The target is an HTH arsR-type domain-containing protein from the Patescibacteria group.

Target sequence: MITNYRSLERVVKGFANHNRLKILELLKKEPELSVADIAERLKIGYENTSDHIRKLAIAGLVMKRNDGPNVRHKLTFRANSILVFCKKLE

Starting binder: SRRRERLIEEQAEALLRIIYDVLRASPGGRLSRAEIERRVKAEYRRRMPDRSWDAYQELFDAFIDL

Here is the predicted structure of the unmutated complex.
């Protein structure tokens, strides 16, 4: 059953943010980036980037790829669908 | 841009309000996923006749497994 309005609200709050949308769009173009990579590309602070990524992960939009010393990130299927939604609004 | 962010948030929240209203109004409190989608789509078309459901289909699909 699709039953949890609070979970849906959490997902919307997770992606409807200027920087988090930029992170999602970046990871669609360049998957497998670390927090440091994302911060550098977007010119935002490392700590702020890490916090945004954590919120995206909690919303089920980003997953970690733990490949040795560097944690890298990729979009989930849900995030890809959300980006298609965003593009179709224009 | 900030305008795009605001539009995205407003449109996503509009879908959430419709989902909430459909779920609240459901007989016995339980509908199949297909029935929820049908009612949400119908309600969207009634509230926003000038906008396509096409974009919202993607967002609804992202939400369906929550």
């Amino acid at each position: 059953m699709i039953t949890n309005y609070r979970s849906l609200e959490r997902v919307v709050k997770g992606f409807a943010n200027h920087n988090r949308l930029k992170i999602l769009e970046l990871l669609k173009k360049e998957p497998e980036l670390s927090v440091a990579d994302i911060a550098e590309r977007l010119k935002i602070g490392y700590e702020n980037t890490s916090d945004h990524i954590r919120k995206l992960a909690i919303a089920g939009l980003v997953m970690k790829r733990n490949d040795g010393p560097n944690v890298r990130h990729k979009l989930t299927f849900r995030a890809n669908s959300i980006l298609v939604f965003c593009k179709k609004l224009e | 841009s900030r305008r795009r962010e605001r539009l995205i948030e407003e449109q996503a929240e509009a879908l959430l309000r419709i989902i909430y209203d459909v779920l609240r109004a459901s007989p016995g409190g339980r509908l199949s996923r297909a029935e929820i989608e049908r009612r949400v789509k119908a309600e969207y078309r009634r509230r926003m006749p000038d906008r396509s459901w096409d974009a919202y289909q993607e967002l609804f699909d992202a939400f369906i497994d929550l």

All structures and effects described here come from computational prediction, not measurement.

## Variant 1: R30->S/F63->S

Q: In the starting binder, the first reference, loop residue R30 has no steady target contact, while F63 in helix 3 rests on target L8, V11 and V12. What does R30->S/F63->S do?

A: Predicted affinity falls sharply, and no reliable complex emerges. Losing the ring from that hydrophobic patch is the likelier cause, though the replacements are not separated.

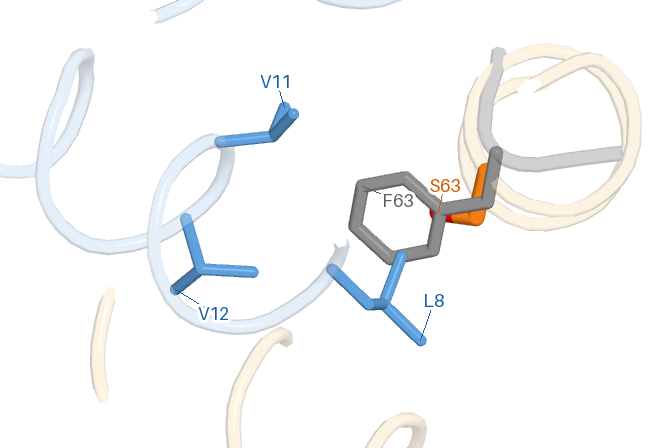
F63->S, with the old side chain in gray, the new in orange, and target L8, V11 and V12 in blue. Dashes in these pictures mark polar contacts in a single prediction; the discussion ignores those that don't recur across predictions.

## Variant 2: A12->L/F63->A

Q: Binder A12 in helix 1 meets target V12 and F85, near the patch under binder F63. How does A12->L/F63->A fare?

A: It is predicted to bind far worse, and its placement is uncertain. Leucine may crowd one site while alanine leaves a gap at the other.

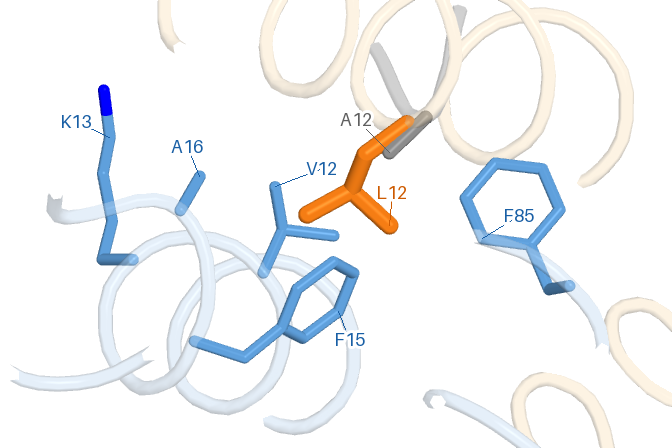
A12->L, overlaid on the reference pose, with target V12, K13, F15, A16 and F85.

## Variant 3: F63->M

Q: What if F63->M puts a flexible side chain where the ring covers target L8, V11 and V12?

A: Predicted binding is about the same, so F63 stays. Methionine loses target V11 but still reaches L8 and V12, suggesting that hydrophobic bulk matters more than aromaticity.

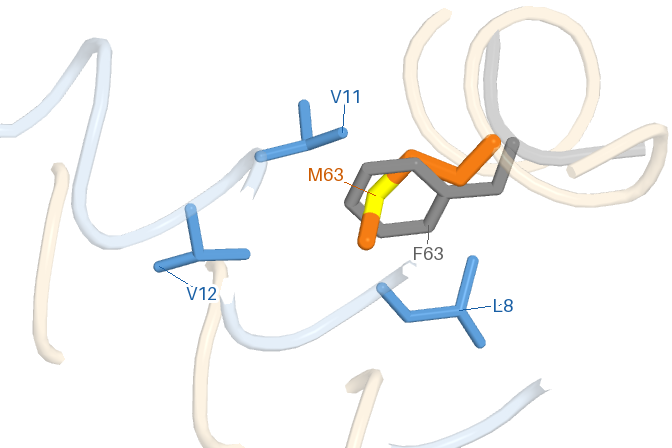
F63->M beside target L8, V11 and V12.

## Variant 4: I19->D/A62->Q

Q: Binder I19 touches target L8, while binder A62 sits against target I82 and hydrogen-bonds through its backbone to target R78. What follows from I19->D/A62->Q?

A: The pair is predicted to impair binding severely, leaving no dependable contacts to inspect. Both replacements put polar groups against hydrophobic residues, and either could be responsible.

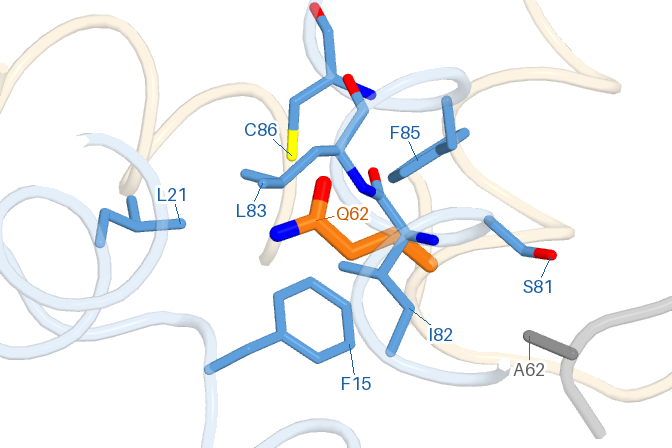
A62->Q, overlaid on the reference pose, with target residues including F15, I82 and F85.

## Variant 5: E9->Q/L23->F

Q: In helix 1, binder E9 lies against target A16, and binder L23 grazes target I2. Does E9->Q/L23->F matter?

A: Predicted affinity hardly moves, and neither replacement is kept. Glutamine retains the A16 contact, and phenylalanine only brushes target M1. Among other losses, binder E13 gives up its salt bridge to target K13, which appears dispensable.

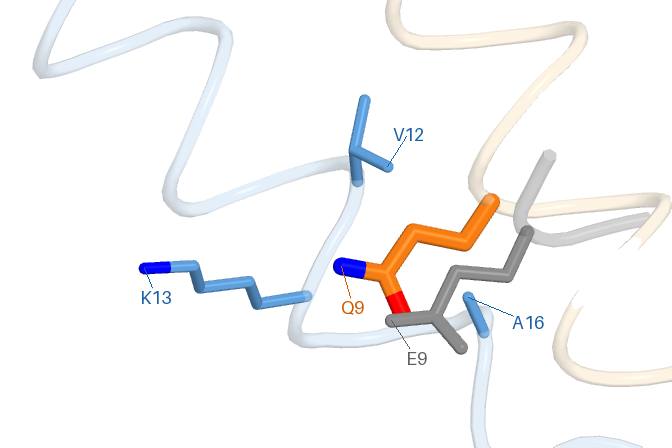
E9->Q beside target V12, K13 and A16.

## Variant 6: E9->P

Q: What does E9->P do at the same binder position, facing target A16?

A: Predicted binding is much weaker, with no trustworthy docking. Since the glutamine variant tolerates losing the charge, the likely problem is proline's disruption of helix 1.

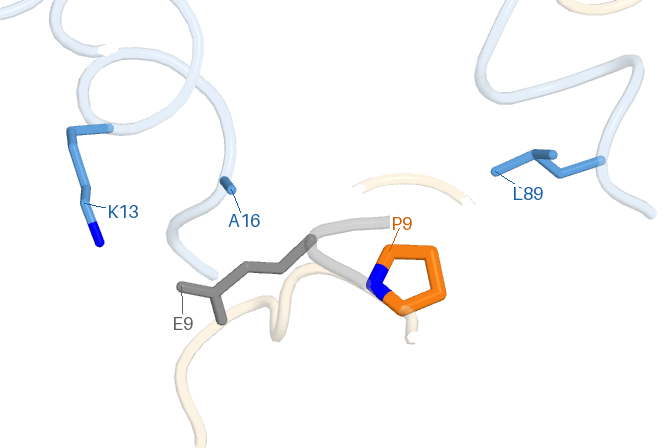
E9->P, overlaid on the reference pose, with target K13, A16 and L89.

## Variant 7: A62->E

Q: Binder A62 contacts target I82 and R78. How does A62->E, an acid near that arginine, perform?

A: Predicted affinity falls steeply, and the binding geometry is unresolved. A long, charged side chain probably fits poorly against I82, whatever attraction R78 offers.

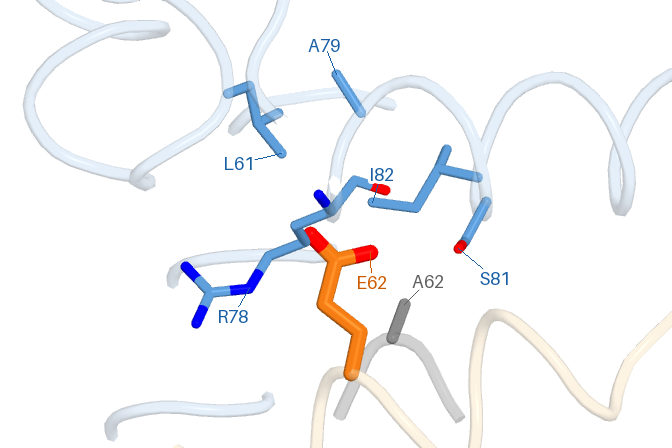
A62->E, overlaid on the reference pose, with target L61, R78, A79, S81 and I82.

## Variant 8: L16->Y

Q: Binder L16 nestles among target Y5, L8, E9 and V12. What is the effect of L16->Y?

A: Predicted binding is essentially unchanged, and leucine stays. Tyrosine keeps the same partners, so the site seems to have room for a ring. Binder R17 gains a hydrogen bond to target Y5, while the salt bridge to target K13 disappears.

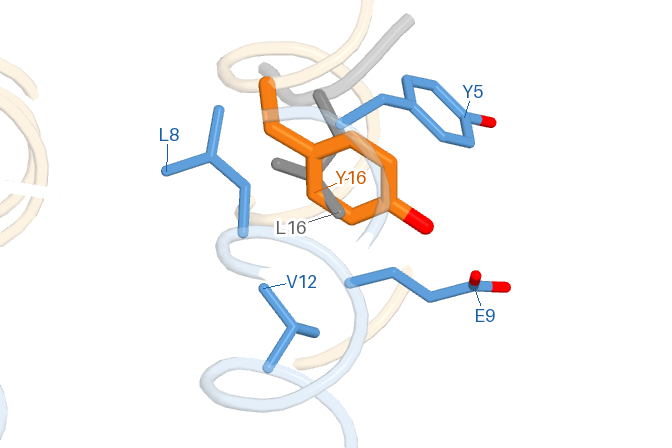
L16->Y among target Y5, L8, E9 and V12.

## Variant 9: D54->E

Q: Binder D54 in helix 3 leans on target K88 and forms a salt bridge with it. What happens when D54->E lengthens the acid?

A: The variant is predicted to bind worse. Both the packing and the salt bridge persist, so the contacts do not explain the loss.

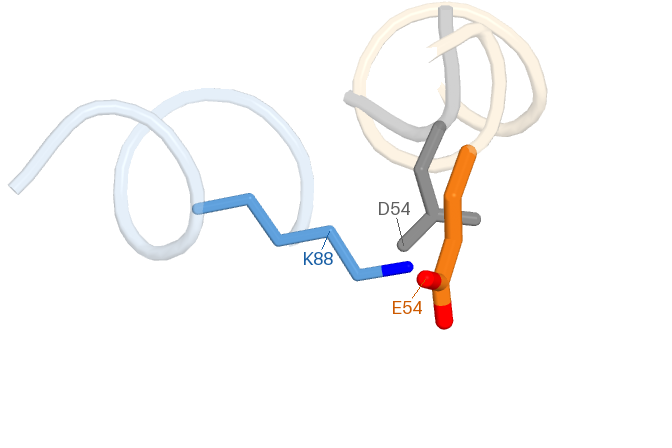
D54->E beside target K88.

## Variant 10: E5->D

Q: Binder E5 touches target N17 and H18 and hydrogen-bonds to the H18 backbone. What happens when E5->D shortens it?

A: Predicted affinity stays level, and the reference stands. Aspartate keeps those interactions and adds contact with target A16 and another hydrogen bond to H18. Lost salt bridges to target E25 and K13 may offset these gains.

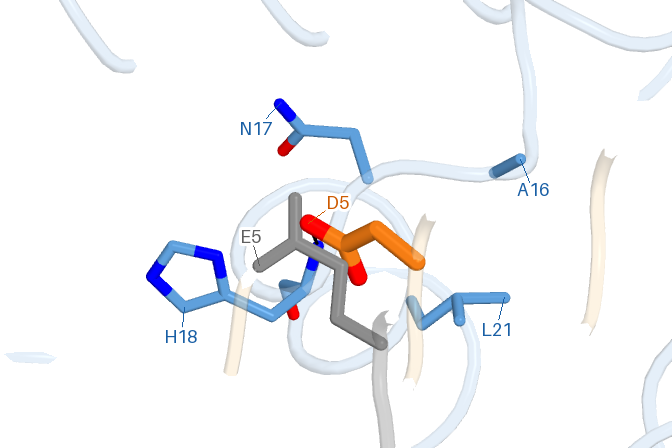
E5->D beside target A16, N17, H18 and L21.

## Variant 11: A12->R

Q: The methyl group of binder A12 faces target V12 and F85. What comes of A12->R?

A: It is predicted to impair binding greatly, and the binder finds no convincing position. Arginine probably brings too much bulk, as well as charge, to a snug nonpolar site.

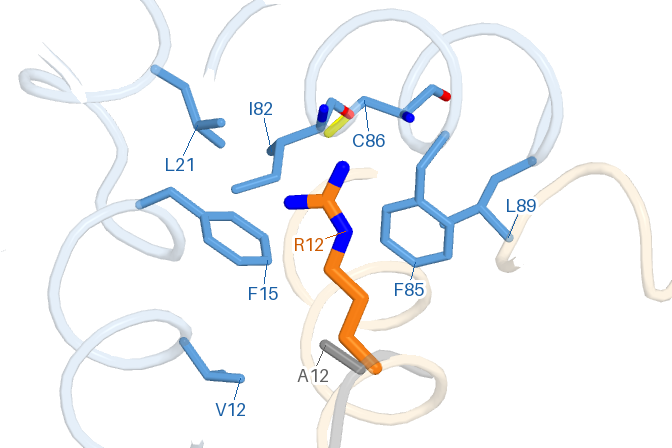
A12->R, overlaid on the reference pose, with target residues including V12, F15 and F85.

## Variant 12: A12->I

Q: And A12->I, which keeps the contact with target V12 and F85 hydrophobic?

A: Predicted binding is again far weaker, and the modelled arrangement is doubtful. Isoleucine carries no charge, which points to size as the limit.

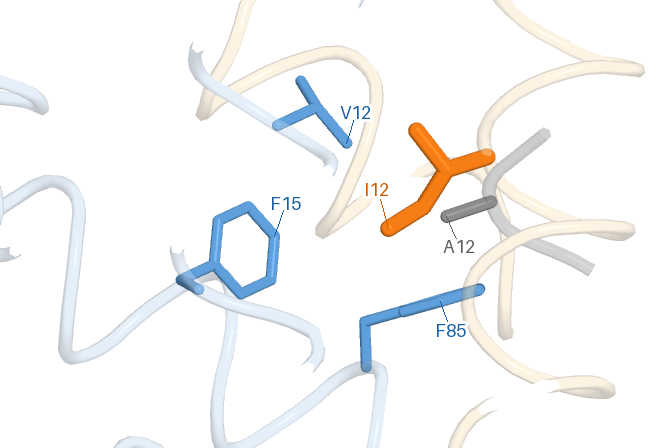
A12->I beside target V12, F15 and F85.

## Variant 13: I8->M

Q: Binder I8 fits against target F15, C86 and L89. How does I8->M compare?

A: Predicted affinity falls a long way, with no well-defined complex. Both residues are hydrophobic, so isoleucine's compact, branched shape may be what suits this site.

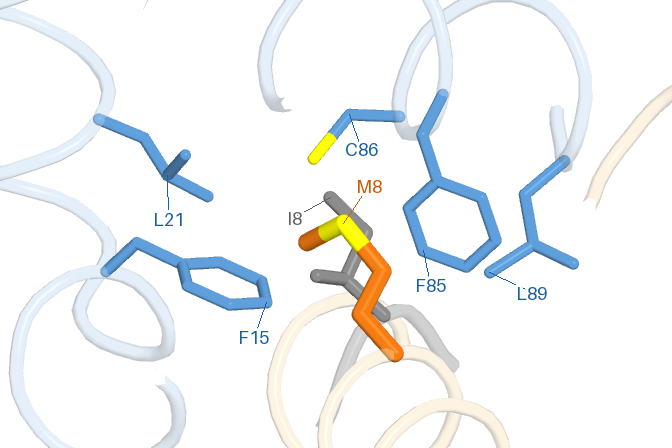
I8->M among target F15, L21, F85, C86 and L89.

## Variant 14: L66->N

Q: The binder's C-terminal L66 lies across target S7, L8, V11 and R78. What does the polar replacement L66->N do?

A: It is predicted to improve binding, and this variant becomes the reference. Asparagine only skims R78, while binder I8 loses target L89 and binder A12 loses target F85. These contacts leave the gain unexplained.

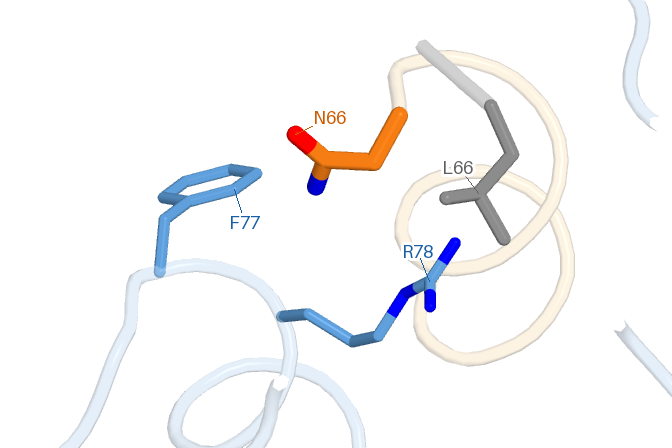
L66->N, with the old binder overlaid on the new pose, near target F77 and R78.

## Variant 15: E58->Y

Q: In the reference carrying N66, binder E58 rests on target V84 and F85. What is the result of E58->Y?

A: Predicted affinity rises, and Y58 joins N66 in the reference. Tyrosine covers target V84, F85 and K88. Its ring probably suits the nonpolar residues and lysine's hydrocarbon stem better than a carboxylate does.

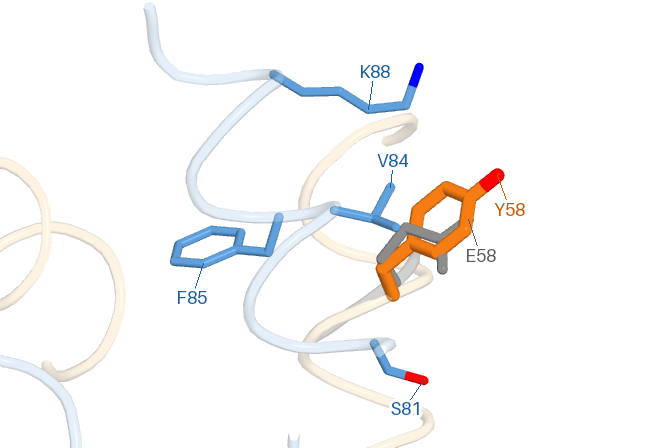
E58->Y beside target S81, V84, F85 and K88.

## Variant 16: A12->M

Q: Binder A12 now touches target V12 and F15. How does the unbranched replacement A12->M fare?

A: It is predicted to bind much worse and cannot be placed reliably, so alanine stays. Even a flexible side chain seems too large, consistent with the leucine, arginine and isoleucine variants.

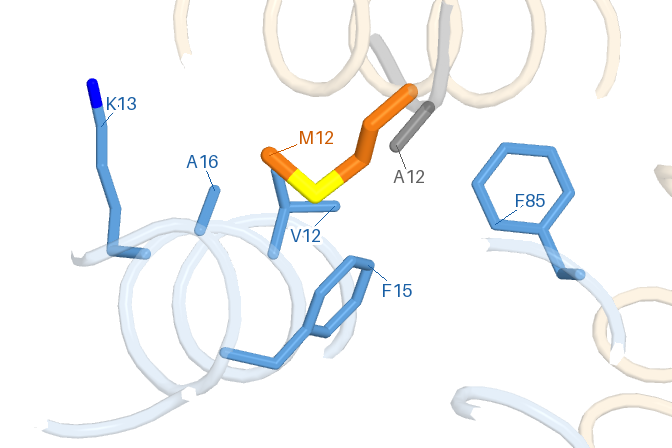
A12->M, overlaid on the reference pose, with target V12, K13, F15, A16 and F85.

## Variant 17: I36->L/Y56->I

Q: Binder I36 in helix 2 contacts target I2, and binder Y56 in helix 3 contacts target F85. What does I36->L/Y56->I bring?

A: Predicted binding is stronger, and both replacements are kept. L36 just brushes target M1, while I56 stays on F85. Binder R4 trades its salt bridge with target E25 for a hydrogen bond to the target C86 backbone. Binder E5 leaves target N17 and moves its hydrogen bond to the target H18 side chain, and binder L7 reaches target L89. Helix 1 may settle differently, but neither replacement can be credited alone.

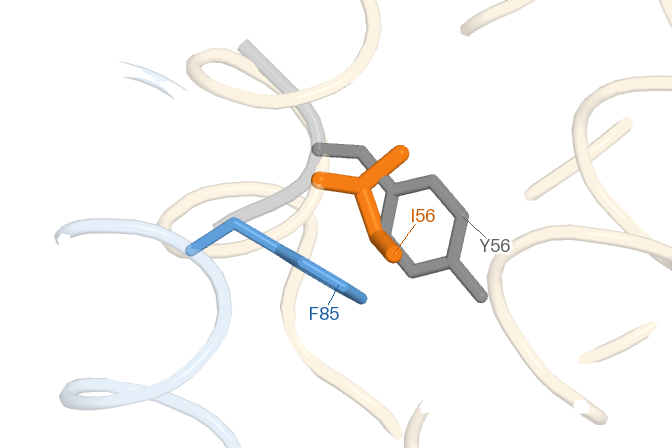
Y56->I beside target F85.

## The best design

The best design carries I36->L/Y56->I/E58->Y/L66->N and is predicted to bind far better than the starting binder.

Final sequence: SRRRERLIEEQAEALLRIIYDVLRASPGGRLSRAELERRVKAEYRRRMPDRSWDAIQYLFDAFIDN

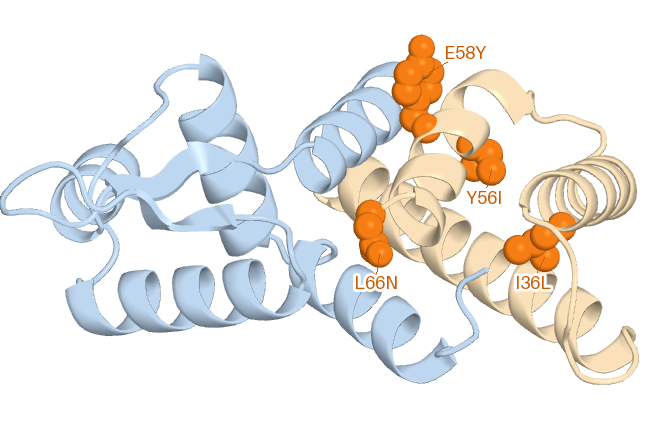
The final complex, with the target in pale blue, the binder in pale orange and the replaced side chains as orange spheres.

## What this target wants

The predictions favor a closely fitted hydrophobic face on binder helices 1 and 3. In helix 1, that means branched I8 against target F15, C86 and L89, small A12 against target V12 and F15, and leucine or tyrosine at 16 near target Y5 and L8.

In helix 3, they favor Y58 over target V84, F85 and K88, small A62 against target I82, and phenylalanine or methionine at 63 over target L8 and V12. Binder I56, tested only with L36, and L59 also cover target F85. Aspartate is preferred to glutamate at binder position 54, and asparagine to leucine at 66.

The binder changes to avoid, according to the predictions, are extra bulk at 12, methionine at 8, proline at 9, glutamate at 62 and probably a small residue at 63.